Student: One tyrosine on a target helix lies in the middle of this site, with several binder side chains around it. The target is a Pedobacter protein containing an RNA polymerase alpha subunit C-terminal domain, and the binder is an 82-residue helical minibinder.

Target: MKKDFPEELMHLPLETLKLSPKLKAVAEMHGFFSLADIARLDTQELEKRMGFSLHLIYEYVNFMEENGLGKYVDPA

Starting binder: SARRRRNYRKYGAFYKFLQDQYDASTSDAERARLEAAKDALEALGKAVDPDIALSPEQVIAFFDERGLLDDASREHIRRVFA

This is the structural model for those sequences.
Amino acid sequence: MKKDFPEELMHLPLETLKLSPKLKAVAEMHGFFSLADIARLDTQELEKRMGFSLHLIYEYVNFMEENGLGKYVDPA
Amino acid sequence: SARRRRNYRKYGAFYKFLQDQYDASTSDAERARLEAAKDALEALGKAVDPDIALSPEQVIAFFDERGLLDDASREHIRRVFA
Repeated sequence: MKKDFPEELMHLPLETLKLSPKLKAVAEMHGFFSLADIARLDTQELEKRMGFSLHLIYEYVNFMEENGLGKYVDPA
Repeated sequence: SARRRRNYRKYGAFYKFLQDQYDASTSDAERARLEAAKDALEALGKAVDPDIALSPEQVIAFFDERGLLDDASREHIRRVFA
């Protein structure tokens, strides 16, 4: 299991976030409730295994960066 | 990685630029070009290792081979991919 994410934003329902309806719908299809669920996978896994189109990955990464959460996207 | 995230932000910024132009356009020909440009951007993102930073010239060349840019789009690429 990945490390705890202390930020509350990481655990909010995706439905409450300012994300596109398409990103929310694709995440829901895979059972992702929150950003924490998405962040357990790296961006290549999201694209190759979970079928996220690249423009949804771009939106996700931008949202994470805008909120100071970029450190959780593809961590070292 | 920070490099991969920066590269995704560049592609995302250009995608948004193309979408904004599409949403503002009333020209069928312009909308068709912009749709093709969004498709080409997805193809470019899939073809290039996300850890590799392309120069603005490399990005422009990719789209120019396909006839997909106007002057505003070239300027946007030069700013974003600099």

What kind of evidence do we have about them?

Tutor: Every structure and every change in binding here is computed by a model, not measured. That tyrosine is the target's Tyr58. Mutations are always in the binder, and each variant is compared with its parent, the best design so far.

Student: Take R9K with E42K. Arg9, on the binder's first helix, forms a salt bridge with the target's Glu65. Glu42, on the second, lies against the target's Leu54 and hydrogen-bonds to its backbone.

Tutor: Predicted affinity falls sharply, and the model finds no convincing way to dock the variant. Lysine keeps the charge at 9 but reverses it at 42, making 42 the likelier culprit, though this pair cannot separate them.

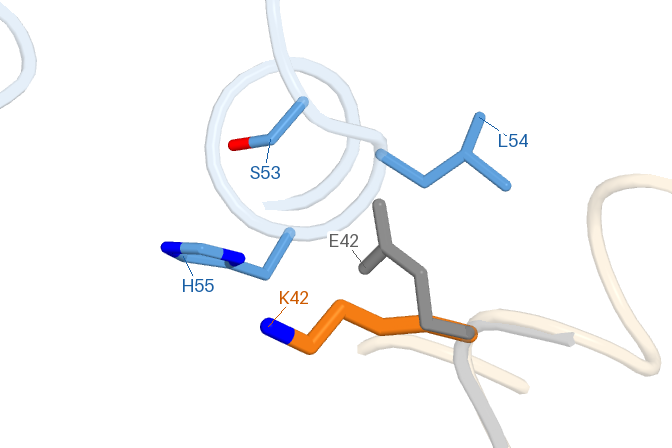
E42K laid onto the parent's pose near Ser53, Leu54 and His55, with the old side chain gray, the new one orange and target residues blue. In every panel, a dashed line is a polar contact in that particular model; some don't hold up in repeat predictions, and the text doesn't count them.

Student: What about G12A? Gly12, on the first helix, only grazes the target's Tyr58.

Tutor: There is a large fall in predicted affinity, with no reliable pose. Perhaps this parent sits on the target in a way that leaves no room for a methyl group.

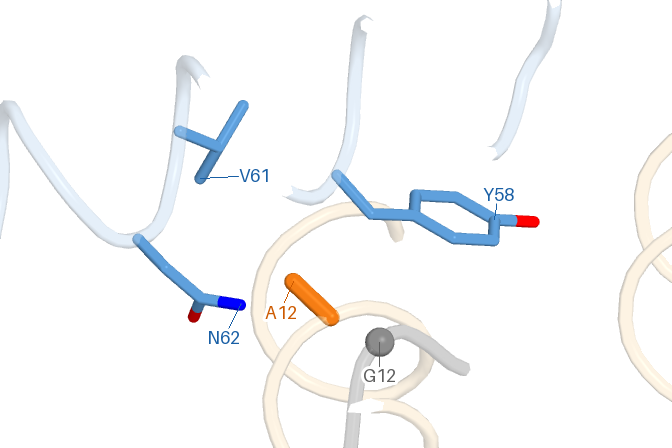
G12A beside the target's Tyr58, Val61 and Asn62.

Student: Now R4E, Y8L, Y11L and D71E together. Arg4 pairs with the target's Asp74, and Tyr11 rests on Tyr58. Tyr8 hydrogen-bonds to the target's Thr43 and lies against Thr43, Ile57, Tyr58 and Val61. Asp71 has no lasting contact.

Tutor: Predicted affinity falls steeply, and the placement is uncertain. Glu4 could be repelled by the target's Asp74, but no single mutation can be blamed. The starting design remains the parent.

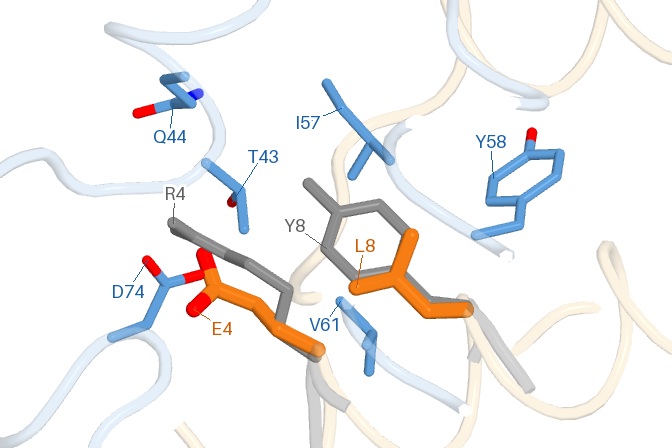
Y8L and R4E laid onto the parent's pose near the target's Thr43, Gln44, Ile57, Tyr58, Val61 and Asp74.

Student: And Y8L with Y22L? Tyr8 holds that patch from Thr43 to Val61, while Tyr22, farther along the first helix, makes no steady target contact.

Tutor: Predicted affinity rises, and this becomes the parent. Leu8 touches the target's Thr43, Tyr58 and Val61, while Leu22 stays off the interface. Elsewhere, the binder's Tyr15 reaches Tyr58, Lys16 meets Asn62 and Lys38 gains a backbone hydrogen bond with His55, although the Ser1–Asp74 hydrogen bond and Arg5–Glu65 salt bridge disappear. A smaller side chain at 8 may let the helix settle differently on this largely nonpolar patch, but Y22L could contribute too.

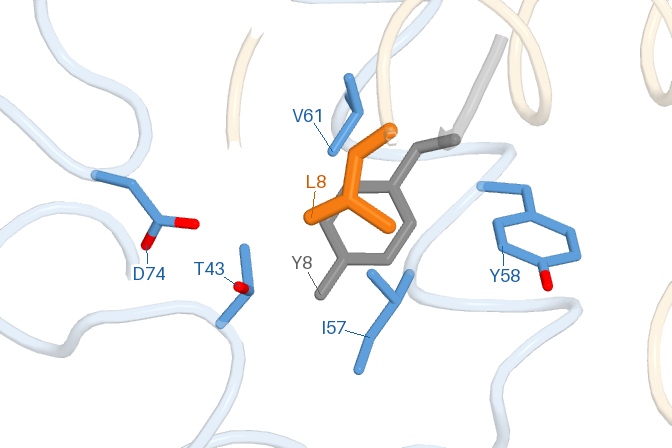
Y8L among the target's Thr43, Ile57, Tyr58, Val61 and Asp74.

Student: What does E42K do alone? In this parent, Glu42 sits against the target's Leu54 and His55.

Tutor: It brings a large fall in predicted affinity and no dependable pose. Leu54 and His55 begin a target helix, where exposed backbone NH groups tend to favor a nearby acid. That plausibly explains why lysine fares poorly in both variants carrying it.

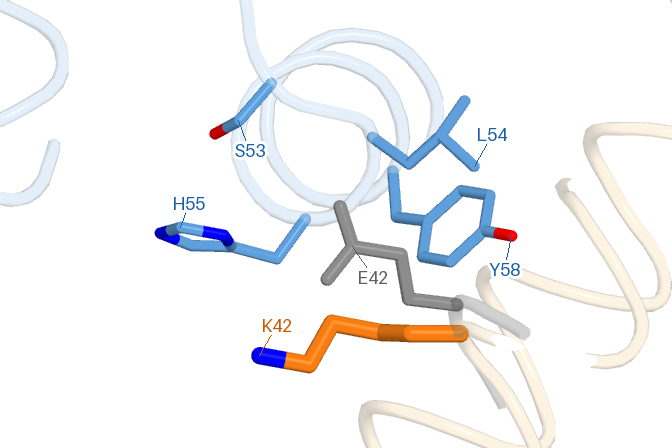
E42K near the target's Ser53, Leu54, His55 and Tyr58.

Student: How about R4Y? Arg4 now hydrogen-bonds to the target's Thr43, touches Gln44 and forms a salt bridge with Asp74.

Tutor: Predicted affinity falls a long way, and docking becomes uncertain. Neither tyrosine nor the earlier glutamate offers arginine's positive charge and flexible reach, which this polar edge seems to prefer.

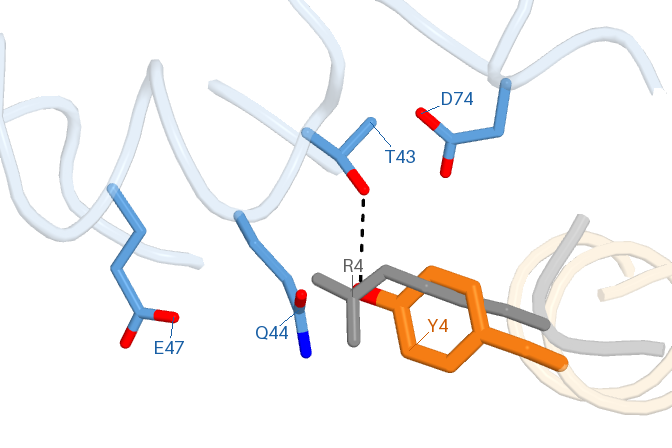
R4Y near the target's Thr43, Gln44, Glu47 and Asp74.

Student: Consider R6E, Y15F, T26S and K38M. Tyr15 lies against the target's His55, Tyr58 and Glu59, and Lys38 has its backbone hydrogen bond with His55. Arg6 and the loop residue Thr26 have no steady partners.

Tutor: Here predicted affinity rises, and all four are carried forward. Phe15 keeps His55 and Tyr58 but leaves Glu59, Met38 preserves the backbone bond, and Glu6 and Ser26 stay clear of the target. Dropping the hydroxyl at 15 may make it cheaper to bury, but the contacts change too little to assign credit.

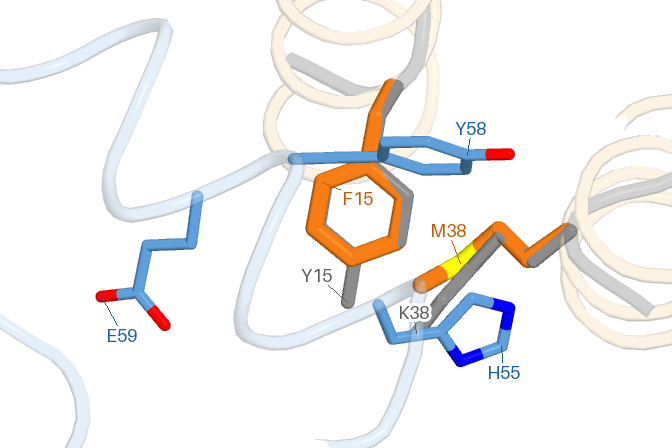
Y15F and K38M by the target's His55, Tyr58 and Glu59.

Student: And E75A? Glu75 is on the binder's fourth helix, away from the target.

Tutor: Predicted affinity is essentially unchanged, so the parent stays. Ala75 makes no contact either, which probably explains the indifference.

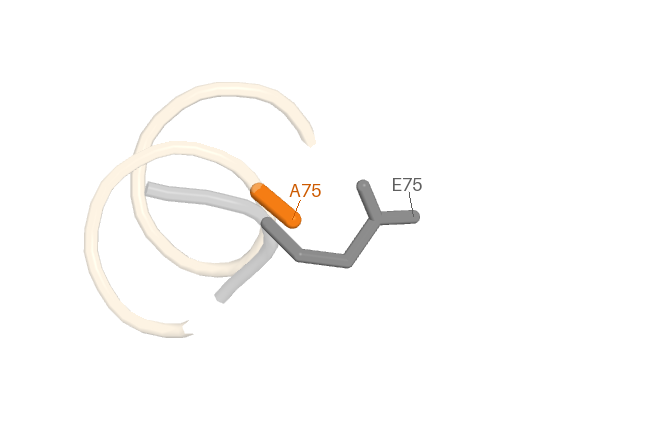
E75A, with no target residue near enough to draw.

Student: What happens with L41F? Leu41, on the second helix, leans on the target's Tyr58.

Tutor: The fall in predicted affinity is large. Phe41 still touches Tyr58, so the contacts alone don't explain it. A rigid, bulkier ring may fit this space less well than leucine.

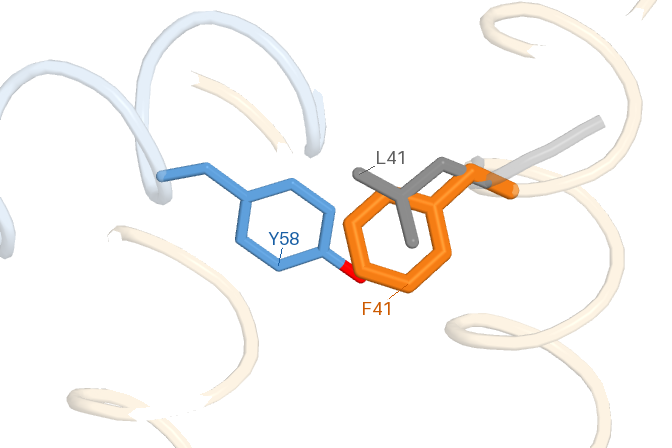
L41F against the target's Tyr58.

Student: Take K16Y with G45L. Lys16 touches the target's Asn62, and Gly45, on the second helix, skims Leu54 and Tyr58.

Tutor: Predicted affinity falls heavily, leaving no trustworthy pose. Leucine may crowd a spot where glycine lets the helices approach closely, though Tyr16 could also be responsible.

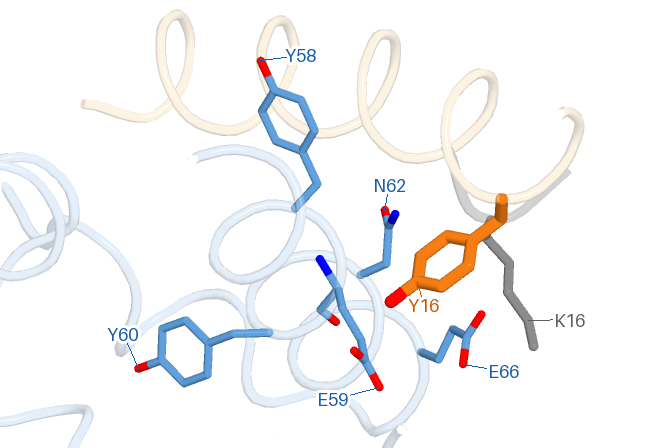
K16Y near the target's Tyr58, Glu59, Tyr60, Asn62 and Glu66.

Student: Now Y11R, F15M, K16Q and L22Y. Tyr11 and Phe15 both meet the target's Tyr58, Phe15 also meets His55, and Lys16 touches Asn62. Leu22 is off the interface.

Tutor: Predicted affinity falls, though less drastically. Arg11 and Met15 keep the same partners, Gln16 only brushes Asn62, and Tyr22 makes no contact. Some contacts appear elsewhere, including a backbone bond from the binder's Gly12 to Asn62, but Met38 loses His55 and Leu41 loses Tyr58. Flexible chains replacing the rings may support the second helix less well.

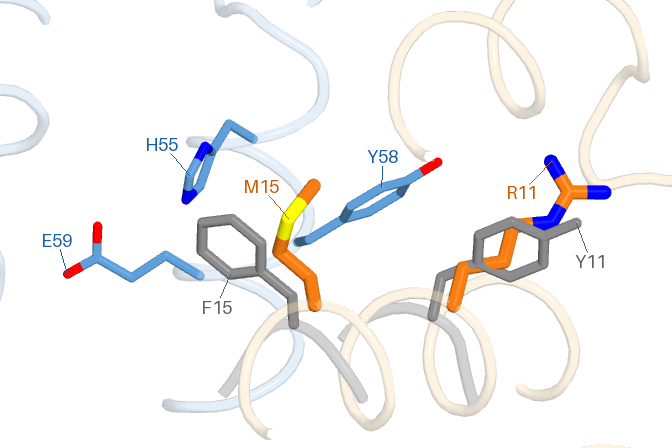
F15M and Y11R beside the target's His55, Tyr58 and Glu59.

Student: What about K46W? Lys46, on the second helix, lies along the target's Leu54.

Tutor: The model predicts a steep fall in affinity and cannot place the binder with confidence. Lysine's slender chain can cover leucine while its charge stays in water, perhaps near the target's Glu47. Tryptophan may be too broad.

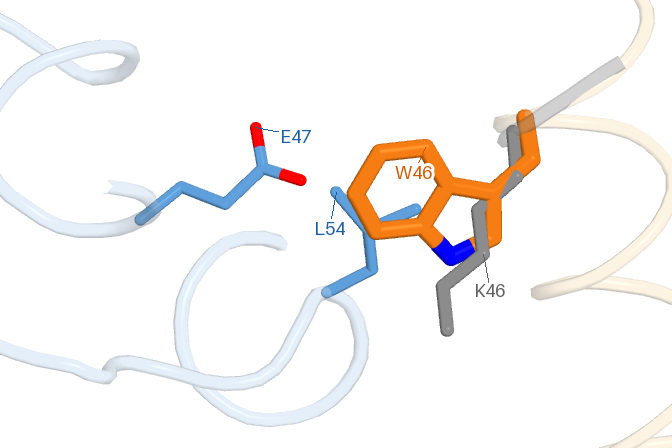
K46W near the target's Glu47 and Leu54.

Student: Then Y11R, F15R, D39E and G45Y? The rings at 11 and 15 lie against the target's Tyr58, with Phe15 also on His55. Asp39 grazes His55, and Gly45 skims Leu54 and Tyr58.

Tutor: Predicted affinity falls sharply. Arg11, Arg15 and Tyr45 all touch Tyr58, and Arg15 even hydrogen-bonds to His55, while Glu39 has no steady contact. Again Met38 loses His55 and Leu41 loses Tyr58. Bulk at 45 or the missing rings may displace the second helix, at a cost the new hydrogen bond does not repay.

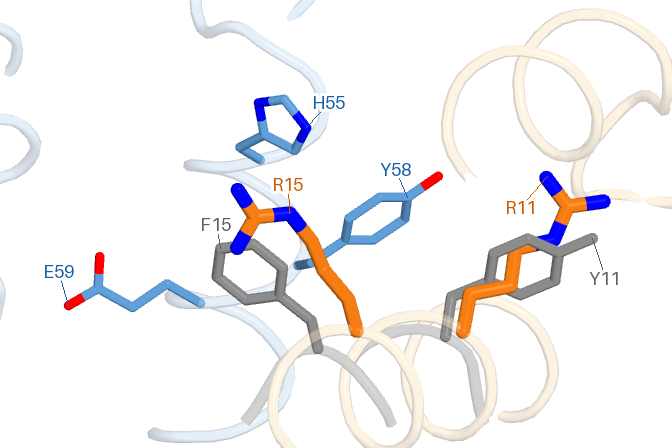
F15R and Y11R by the target's His55, Tyr58 and Glu59.

Student: What does G12A do in the current parent? Gly12 makes only glancing contact with the target's Tyr58 and Asn62.

Tutor: Predicted affinity rises, making this the parent. Ala12 nestles against Tyr58 and Val61 and has a backbone hydrogen bond with Asn62. The binder's Ser1 regains Asp74, Arg4 shifts its hydrogen bond from Thr43 to Gln44, and Lys16 loosens from Asn62. The methyl probably fills a small gap and steadies the helix. Since the same mutation fares badly in the starting design, the intervening changes seem to make room for it, perhaps through Leu8, one turn away.

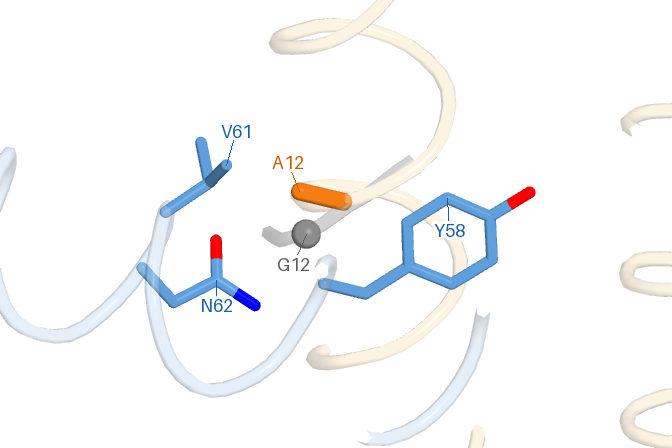
G12A next to the target's Tyr58, Val61 and Asn62.

Student: Consider L8I, R9F, F15W and K16R. Leu8 covers the target's Thr43, Ile57, Tyr58 and Val61, and Arg9 touches Glu65. Phe15 lies on His55 and Tyr58, while Lys16 brushes Asn62 and Glu66.

Tutor: Predicted affinity holds about level, and the parent is kept. Ile8 loses Val61, but Phe9 spreads over Val61, Glu65, Gly70 and Val73. Trp15 retains its partners, and Arg16 forms a salt bridge with Glu66. The binder's Ser1 and Arg5 lose hydrogen bonds to Asp74, while Arg5 and Glu42 gain others to the target's backbone. Gains and losses may cancel.

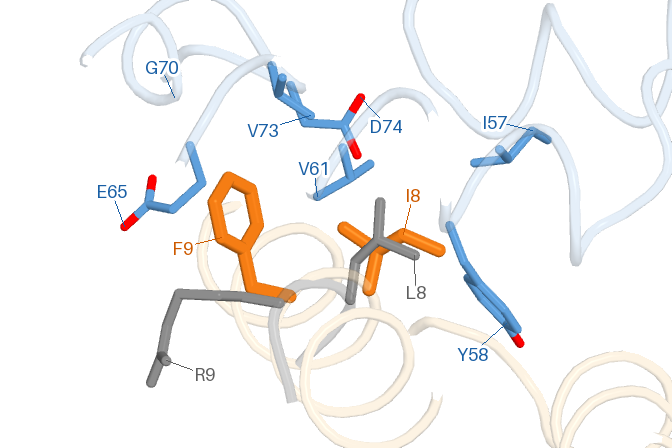
L8I and R9F near the target's Ile57, Tyr58, Val61, Glu65, Gly70, Val73 and Asp74.

Student: And L8Y, F15Q, K16Q and L22Y? Leu8, Phe15 and Lys16 have the contacts I just described, and Leu22 has none.

Tutor: A large fall in predicted affinity follows, with no credible pose. Tyr8 is again paired with Ala12, as in the first G12A variant, which supports the crowding idea. But polar Gln15 also removes a ring from His55 and Tyr58, so the cause stays open.

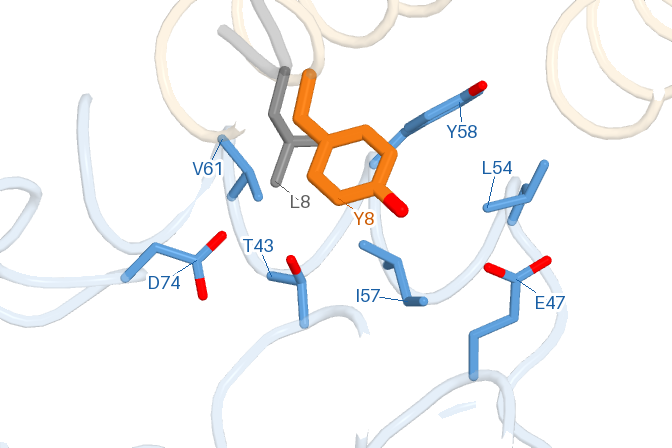
L8Y near the target's Thr43, Glu47, Leu54, Ile57, Tyr58, Val61 and Asp74.

Student: Which design comes out best overall?

Tutor: The one carrying R6E, Y8L, G12A, Y15F, Y22L, T26S and K38M. Its predicted affinity is far above the starting design's, and its interface is modelled with confidence.

Final binder: SARRRENLRKYAAFFKFLQDQLDASSSDAERARLEAAMDALEALGKAVDPDIALSPEQVIAFFDERGLLDDASREHIRRVFA

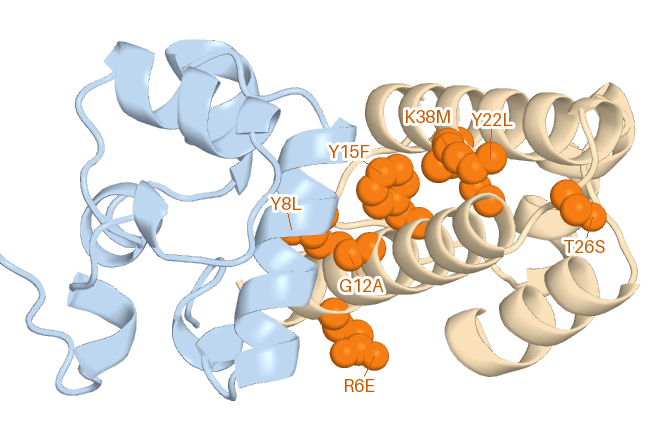
The final complex, with the target pale blue, the binder pale orange and side chains that differ from the start as orange spheres.

Student: So what does this target want from a binder?

Tutor: The predictions favor a close, mostly nonpolar fit around the target's Tyr58. On the binder's first helix, that means a medium aliphatic residue at 8, alanine at 12 in the Leu8 setting, and aromatic rings at 11 and 15, though the evidence for 8, 11 and 15 comes from combined mutations. On the second helix, they favor Leu41 against Tyr58, Glu42 by Leu54 and His55, and slender Lys46 along Leu54, with Met38 keeping a backbone bond to His55.

At the polar edge, they favor arginine at 4, near the target's Gln44 and Asp74, while the binder's Ser1 and Arg5 hydrogen-bond to the backbone of the target's tail. Positions 9 and 16 look more flexible.

They disfavor lysine at 42, loss of arginine at 4 and large rings at 41 or 46. Less certainly, they argue against bulk at 45 and against combining Tyr8 with Ala12.